# Substitutions in a minibinder against a putative restriction endonuclease domain

The target is a bacterial putative restriction endonuclease domain-containing protein.

Target sequence: MVEGGIFPPGERAELIDGEILAMTPQGSAHATAVRLTEEALRSAFGPGCDVRVQMPLALDPSSEPEPDVTVVPGSPRDYRDAHPASALLVVEVSDTTLSYDRAQKGSLYARAGLREFWVVNLLDRRLEVHRDPIRQADGHYGWGYRTVEHYASGDSLFPLAAPQSRVAVADLLP

Starting minibinder, 65 residues: MSVKEYIKKTKKELEEFKEDPDPDKMEVQKFSLKAFRFFKKNLSDKYAPELKKVINEINEFIKSL

The predicted pose of the binder on its target:
């Protein structure tokens, strides 16, 4: 634990609903899944989109997470002067942080109006797909997703913003 | 600018917001985010923990608005 507030070199922090949170160092399986997901989504969304890895997403002045993978419209140069404020798809790769990713991150992204949010669940080796943000009084930030569908490693799906591009769940898992 | 100097400037600006009888919440939020971004660039600095505390104070002030 980083007590006293000094972060080691390479450490990252997120601003989440006004709280500064230190990010847990990632293991090799997590990093591999991030790279696999980046590769699969770059292929699925094509040249009209930019796939960002662990970069800021400026949802509002009190929240600037760094999702593992974010898909946004346009090119890298479109974000030279400002971080993206929304996304076509946000992905968190989860192993030891699964409860946090589902509850806090899911509610945050739903509140921001992000239509599709994925959890790549390394513990259970499945993809959890959250869609249709709605107000939920018991959500961590008062919001959640109406649908949460689970896809096994043998399944495929179509992202909402790339509906003609099949993504195999096995391609996201190390 | 050094993190120590940034803290001094930021504390002064926070006090100015607190003295305003009707501060603009969005402007205080933007001020907080700017400070957070500076903090992220300087995570290894020995004064980074103090800056984190200042940012937390700004965010508590925002909650009071």
């Amino acid at each position: 634990m980083v007590e006293g507030g000094i972060f080691p070199p390479g450490e990252r922090a997120e601003l989440i609903d006004g709280e500064i949170l230190a990010m847990t160092p990632q293991g090799s399986a997590h990093a591999t899944a991030v790279r696999l997901t980046e590769e699969a989504l770059r292929s699925a969304f094509g040249p009209g989109c930019d796939v960002r890895v662990q970069m800021p997403l400026a949802l509002d002045p009190s929240s600037e997470p760094e999702p593992d993978v974010t898909v946004v419209p346009g090119s890298p140069r479109d974000y030279r002067d400002a971080h993206p404020a929304s996304a076509l798809l946000v992905v968190e790769v989860s192993d030891t942080t699964l409860s946090y990713d589902r509850a806090q991150k899911g509610s945050l992204y739903a509140r921001a109006g992000l239509r599709e949010f994925w959890v790549v669940n390394l513990l259970d080796r499945r993809l959890e797909v959250h869609r249709d943000p709605i107000r939920q009084a018991d959500g961590h930030y008062g919001w959640g997703y109406r649908t949460v569908e689970h896809y096994a490693s043998g399944d495929s799906l179509f992202p909402l913003a790339a509906p003609q591009s099949r993504v195999a769940v096995a391609d996201l898992l190390p | 600018m050094s993190v120590k100097e940034y803290i001094k400037k930021t504390k002064k600006e926070l006090e100015e917001f607190k003295e305003d009888p009707d501060p603009d919440k969005m402007e205080v939020q933007k001020f907080s985010l700017k400070a957070f971004r500076f903090f992220k660039k300087n995570l290894s600095d020995k004064y980074a923990p103090e800056l984190k505390k200042v940012i937390n104070e700004i965010n508590e002030f925002i909650k009071s608005l």

All structures and binding effects described here are predicted by computer, not measured.

## Round 1: L33K and S44D

Checked in silico, L33K with S44D looks like a large downgrade from the starting design, which remains the incumbent. L33, on the binder's second helix, rests against target P61 and E64. Lysine keeps the P61 contact and hydrogen-bonds to the backbone of target D60, but it leaves E64, and binder K40 loses its salt bridge to that same glutamate. The new bond may be poor compensation for those losses. Binder loop position 44 only grazes target I6 and F7, whether serine or aspartate.

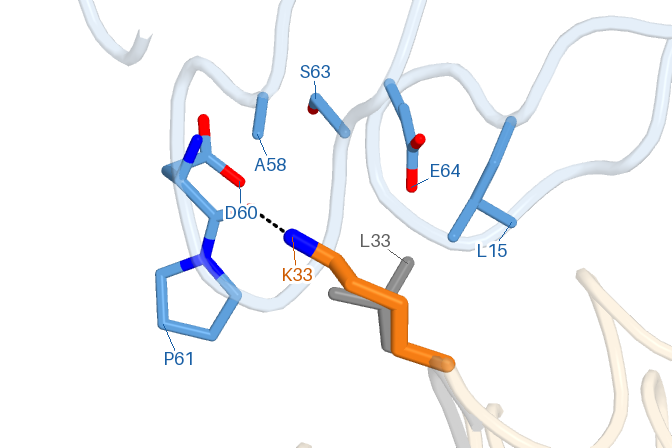
L33K near target D60, P61 and E64, with the old side chain in gray, the new one in orange and target residues in blue. Only one of the repeated predictions is pictured each time, with dashes for its possible hydrogen bonds; the text goes by what most predictions agree on, which may be fewer bonds.

## Round 2: R37I and K46L

The R37I and K46L variant behaves as a severely compromised binder in the prediction. In the incumbent, R37 on helix 2 forms a salt bridge with target E64, while loop residue K46 just brushes target I6. The variant cannot be placed reliably on the target, so its contacts are unknown. Isoleucine has no charge to pair with glutamate, making the salt bridge the likelier loss, though K46L may contribute.

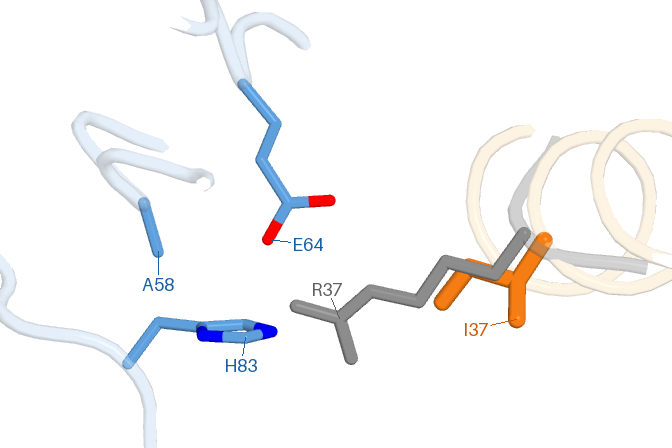
R37I beside target A58, E64 and H83.

## Round 3: L33F and K52F

Predicted affinity with L33F and K52F is sharply reduced. Binder L33 normally lies against target P61 and E64, and K52 on helix 3 leans on target I20. Phenylalanine is hydrophobic, but its rigid ring may fit poorly where a smaller leucine or a flexible lysine sits. No dependable bound structure emerges to test that idea.

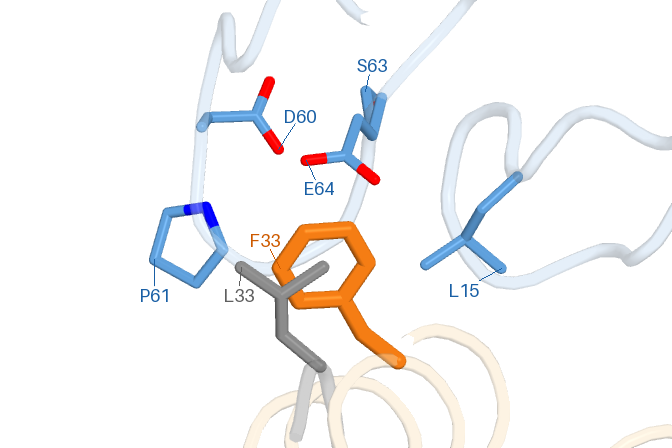
L33F among target L15, P61 and E64.

## Round 4: L33D and P49E

In silico, L33D with P49E looks like a major step down, with no convincing placement on the target. Aspartate puts a negative charge where the binder's leucine touches target P61 and E64, so repulsion from the glutamate is plausible. On helix 3, P49E replaces a compact ring lying against target G5 and I6 with another acid. Either change could be responsible.

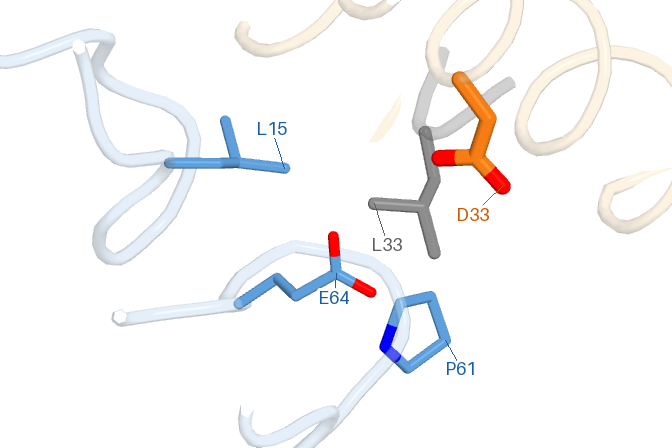
L33D with target L15, P61 and E64.

## Round 5: L33R and F36L

The variant carrying L33R and F36L is modelled as a much poorer binder, and its position on the target is unresolved. In the incumbent, F36 on helix 2 spreads its ring across target strand residues A13, E14, L15 and I20. Leucine probably covers less of that surface. Arginine also replaces the binder's nonpolar contact with target P61 and E64 by a long, charged side chain, so the blame cannot be divided.

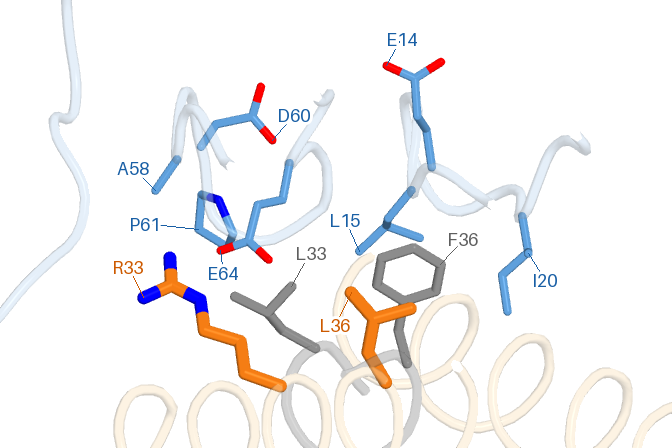
F36L and L33R alongside target L15, I20, P61 and E64.

## Round 6: F36G and K52I

Computed affinity falls steeply with F36G and K52I, and no trustworthy complex results. Glycine removes the whole side chain that covers target A13, E14, L15 and I20, and it tends to destabilize helices. Isoleucine could in principle continue binder K52's contact with target I20, but its own effect is hidden in this pair.

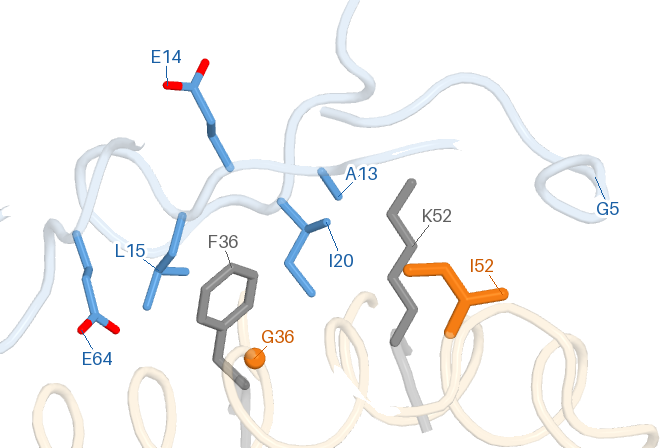
F36G and K52I near target G5, A13, L15 and I20.

## Round 7: Q29K and N59G

Checked in silico, Q29K with N59G looks like an upgrade, and both substitutions enter the new incumbent. On helix 2, Q29 touches only target P61. Lysine lies along target A58, D60 and P61 and hydrogen-bonds to the A58 backbone, and its positive charge may suit this acidic loop. On helix 3, glycine gives up N59's hydrogen bond to the backbone of target G18.

Other contacts shift too. Binder S32 gains a hydrogen bond to the target P61 backbone, F36 reaches target E64, L33 trades target E64 for A58, and L43 leaves target R12. The contacts hint at the lysine, but neither substitution is tested alone.

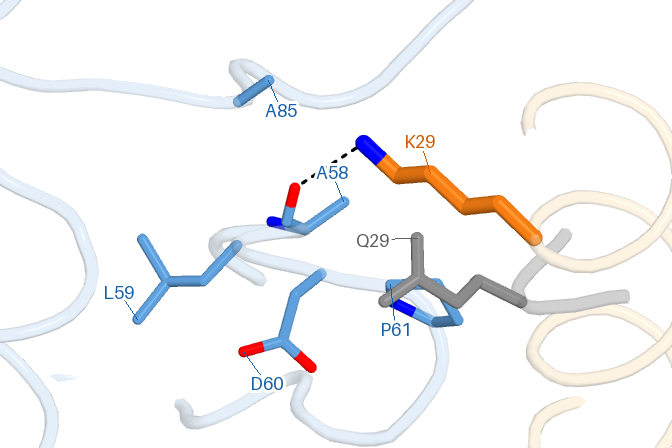
Q29K by target A58, D60 and P61, with the old binder overlaid on the new pose.

## Round 8: I55L and K63E

The I55L and K63E variant is predicted to bind far less well than the new incumbent. Both sites are on helix 3. Leucine touches target I20 just as isoleucine does, while glutamate loses K63's faint contact with target D17, perhaps through charge repulsion. Farther away, binder K29 lets go of target A58 and D60, while M26 and L33 settle against target P61 and L33 regains E64. The modest local changes do not readily explain so large a drop.

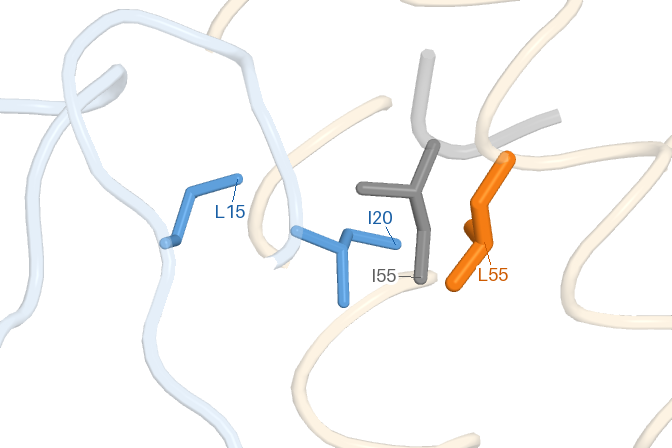
I55L next to target L15 and I20.

## Round 9: F36L and K63H

Expected affinity for F36L with K63H is heavily compromised, and the variant finds no reliable binding position. The incumbent's F36 contacts target A13, E14, L15, I20 and E64, whereas its K63 hardly reaches target D17. Leucine at 36 has now fared badly with two different partners, which suggests that being hydrophobic is not enough and the broad, flat ring matters.

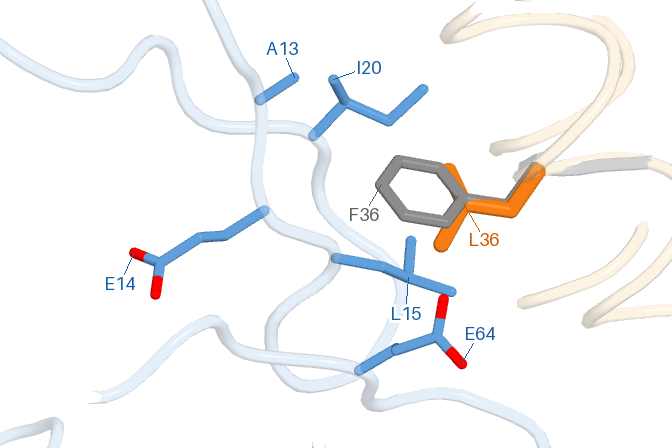
F36L with target A13, E14, L15, I20 and E64, the variant superimposed on the earlier design's pose.

## Round 10: K40M and L43W

By computation, K40M with L43W looks like a severe downgrade. K40, on helix 2, rests on target A13 and forms salt bridges with target E64 and E66. Methionine has a similar shape but no charge. In the following loop, tryptophan may be too bulky for the spot where L43 meets target F7. Both explanations are tentative, since the variant's bound arrangement is uncertain.

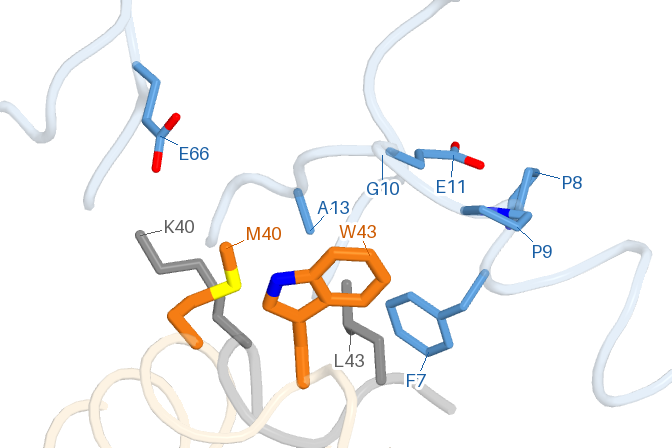
L43W and K40M near target F7, E11, A13 and E66.

## Round 11: S32F and F36I

The S32F and F36I variant behaves as a much weaker binder in the model, without a credible docked structure. Phenylalanine lacks the hydroxyl with which S32, on helix 2, can bond to the backbone of target P61. At binder position 36, isoleucine is smaller than phenylalanine and branches close to the backbone, so it probably cannot span the target's strand surface in the same way.

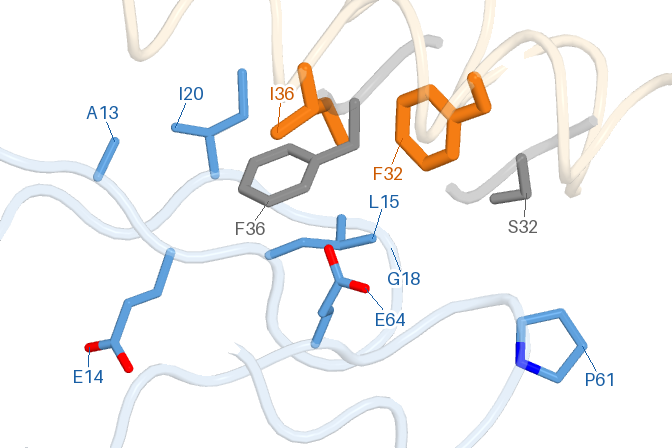
F36I and S32F beside target L15, G18, I20 and P61.

## Round 12: K30Y and S32Q

Predicted affinity improves with K30Y and S32Q, and both join K29 and G59 in the incumbent. On helix 2, K30 has no lasting contact, whereas tyrosine lies against target P61, and aromatic rings often pair well with proline. Glutamine, longer than serine, exchanges the hydrogen bond to target P61 for one to the backbone of target G18, the partner given up in round 7.

Binder L33 returns to target P61 and E64, and L43 to target R12, while K29 loses its hold on target A58 and D60. The gain could come from either substitution or from this wider resettling.

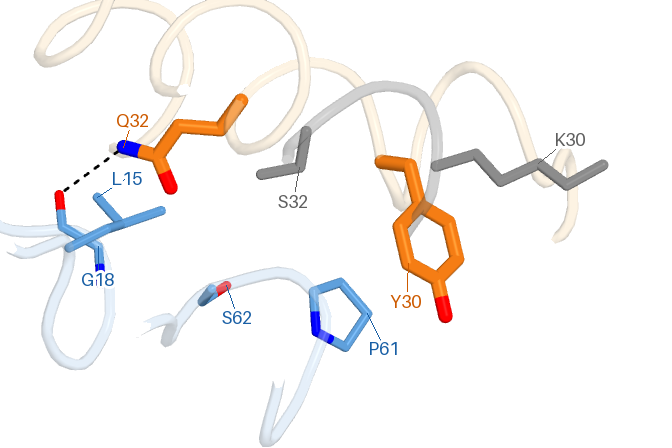
S32Q and K30Y with target L15, G18, P61 and S62.

## Round 13: L33Q and F39V

Checked in silico, L33Q with F39V looks like a downgrade. Glutamine at 33 still touches target P61 but no longer E64. Further along helix 2, F39 contacts both target F7 and I20, while the smaller valine only skims I20. Binder F36 picks up a contact with target E64, but that apparently does not offset the thinner nonpolar packing.

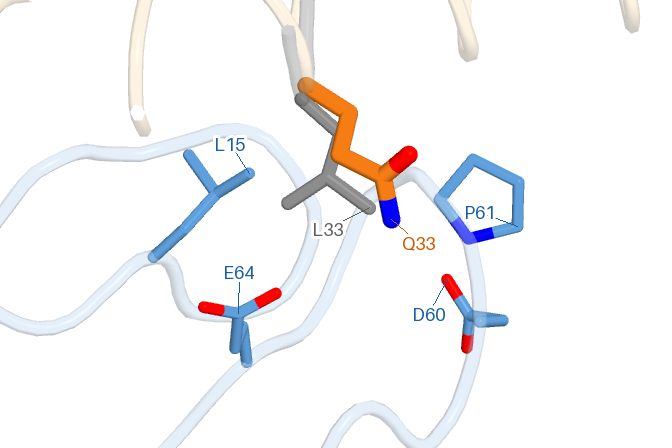
L33Q near target L15, D60, P61 and E64.

## Round 14: K53Y and I55N

The K53Y and I55N variant is computed to be a greatly impaired binder. Tyrosine gives a previously idle helix 3 position a contact with target V2, and binder K29 and K52 gain contacts with target P61 and F7, respectively. Asparagine at 55 still touches target I20, but it sets a polar amide against a hydrocarbon side chain. The cost of shielding that amide from water may outweigh the added contacts.

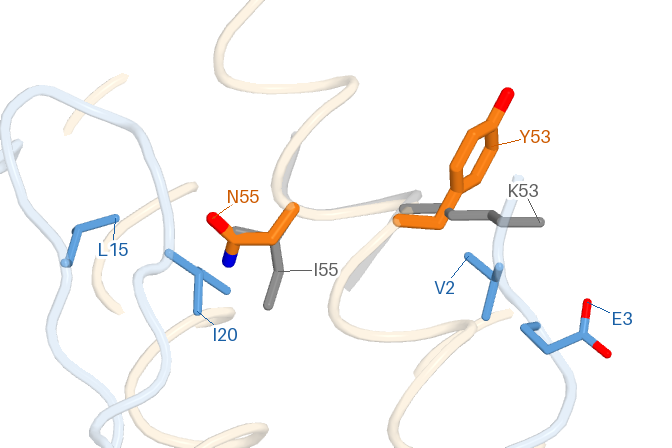
I55N and K53Y alongside target V2, E3, L15 and I20.

## Round 15: F36N and K53T

Modelled affinity for F36N with K53T is far lower, and no clear binding mode appears. Binder K53 makes no consistent contact in the incumbent, so suspicion falls mainly on position 36. A short, polar asparagine seems a poor replacement for the ring covering target A13, E14, L15 and I20.

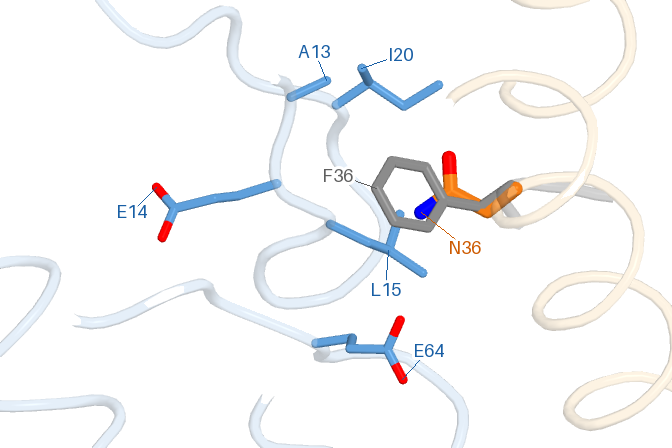
F36N among target A13, E14, L15 and I20, the variant overlaid on the earlier design's pose.

## Round 16: Q32V and L43Y

In silico, Q32V with L43Y looks like a large step backward. Valine's side chain cannot make the hydrogen bond that binder Q32 offers the backbone of target G18. Tyrosine, like tryptophan earlier, may crowd the place where binder L43 meets target F7 and R12. The complex is too uncertain to show which matters more.

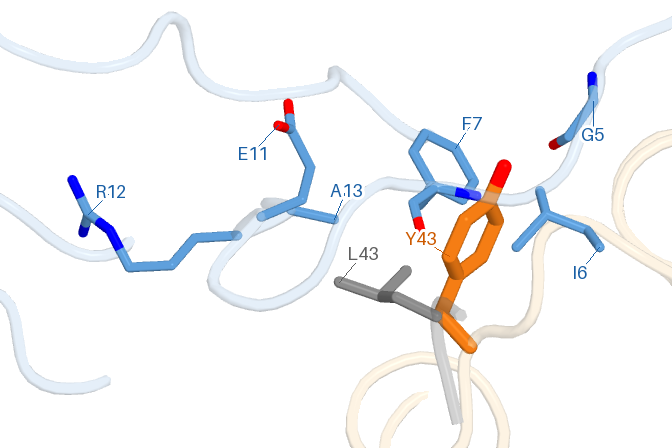
L43Y by target I6, F7 and R12, the variant superimposed on the earlier design's pose.

## Round 17: F36W and N56Y

The F36W and N56Y variant is predicted to be a badly compromised binder. Tryptophan keeps the contacts with target A13, E14, L15 and I20 and adds a hydrogen bond to target E64. On helix 3, N56 scarcely meets target G18, whereas tyrosine lies against target E19 and I20 and bonds to the I20 backbone.

However, binder Q32 loses target G18 entirely, and K40 loses its salt bridge with target E64. The larger rings may win their contacts by displacing more useful ones.

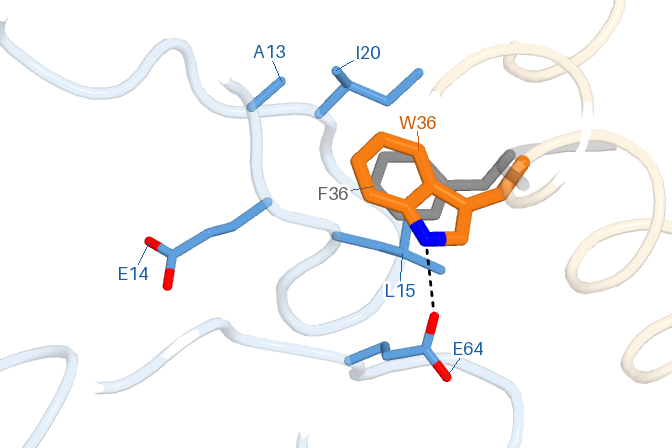
F36W with target A13, E14, L15, I20 and E64.

## The final design

The best design is the incumbent from round 12, carrying Q29K, K30Y, S32Q and N59G. It is predicted to bind far better than the start, and its interface is modelled with confidence.

Final sequence: MSVKEYIKKTKKELEEFKEDPDPDKMEVKYFQLKAFRFFKKNLSDKYAPELKKVINEIGEFIKSL

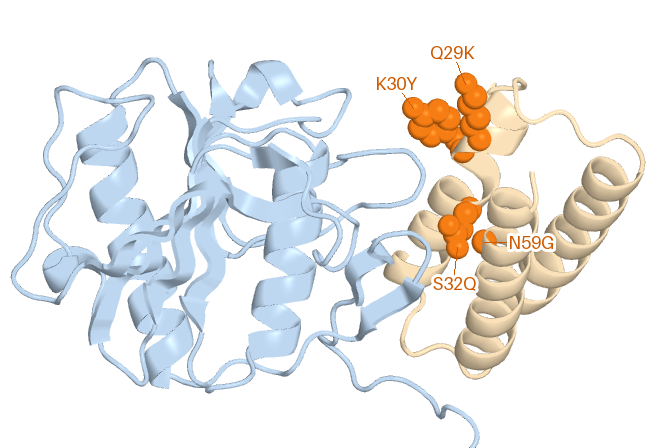
The whole final complex, with the target in pale blue, the binder in pale orange and side chains that differ from the start as orange spheres.

## What this target wants from a binder

The predictions favor a nonpolar center built around phenylalanine at binder position 36, covering target A13, E14, L15 and I20. Binder F39, I55 and K52 also gather around target I20, while F39 and L43 meet target F7. Leucine is preferred at binder position 33, against target P61 and E64.

Around that center, they favor positive side chains at binder positions 37 and 40, facing the acidic patch of target E64 and E66. The best design adds an aromatic ring at 30 against target P61 and a glutamine at 32 that reaches the target G18 backbone. Its K29 and G59 arrive with a predicted gain but end up without steady contacts.

Because substitutions always come in pairs, single-position lessons remain inferences. Still, every variant replacing binder L33 or F36 fares worse, as do those that neutralize R37 or K40, shrink F39, put a large ring at 43 or alter I55. The predictions favor leaving those positions intact and adding contacts at the edge, provided the central packing and salt bridges survive.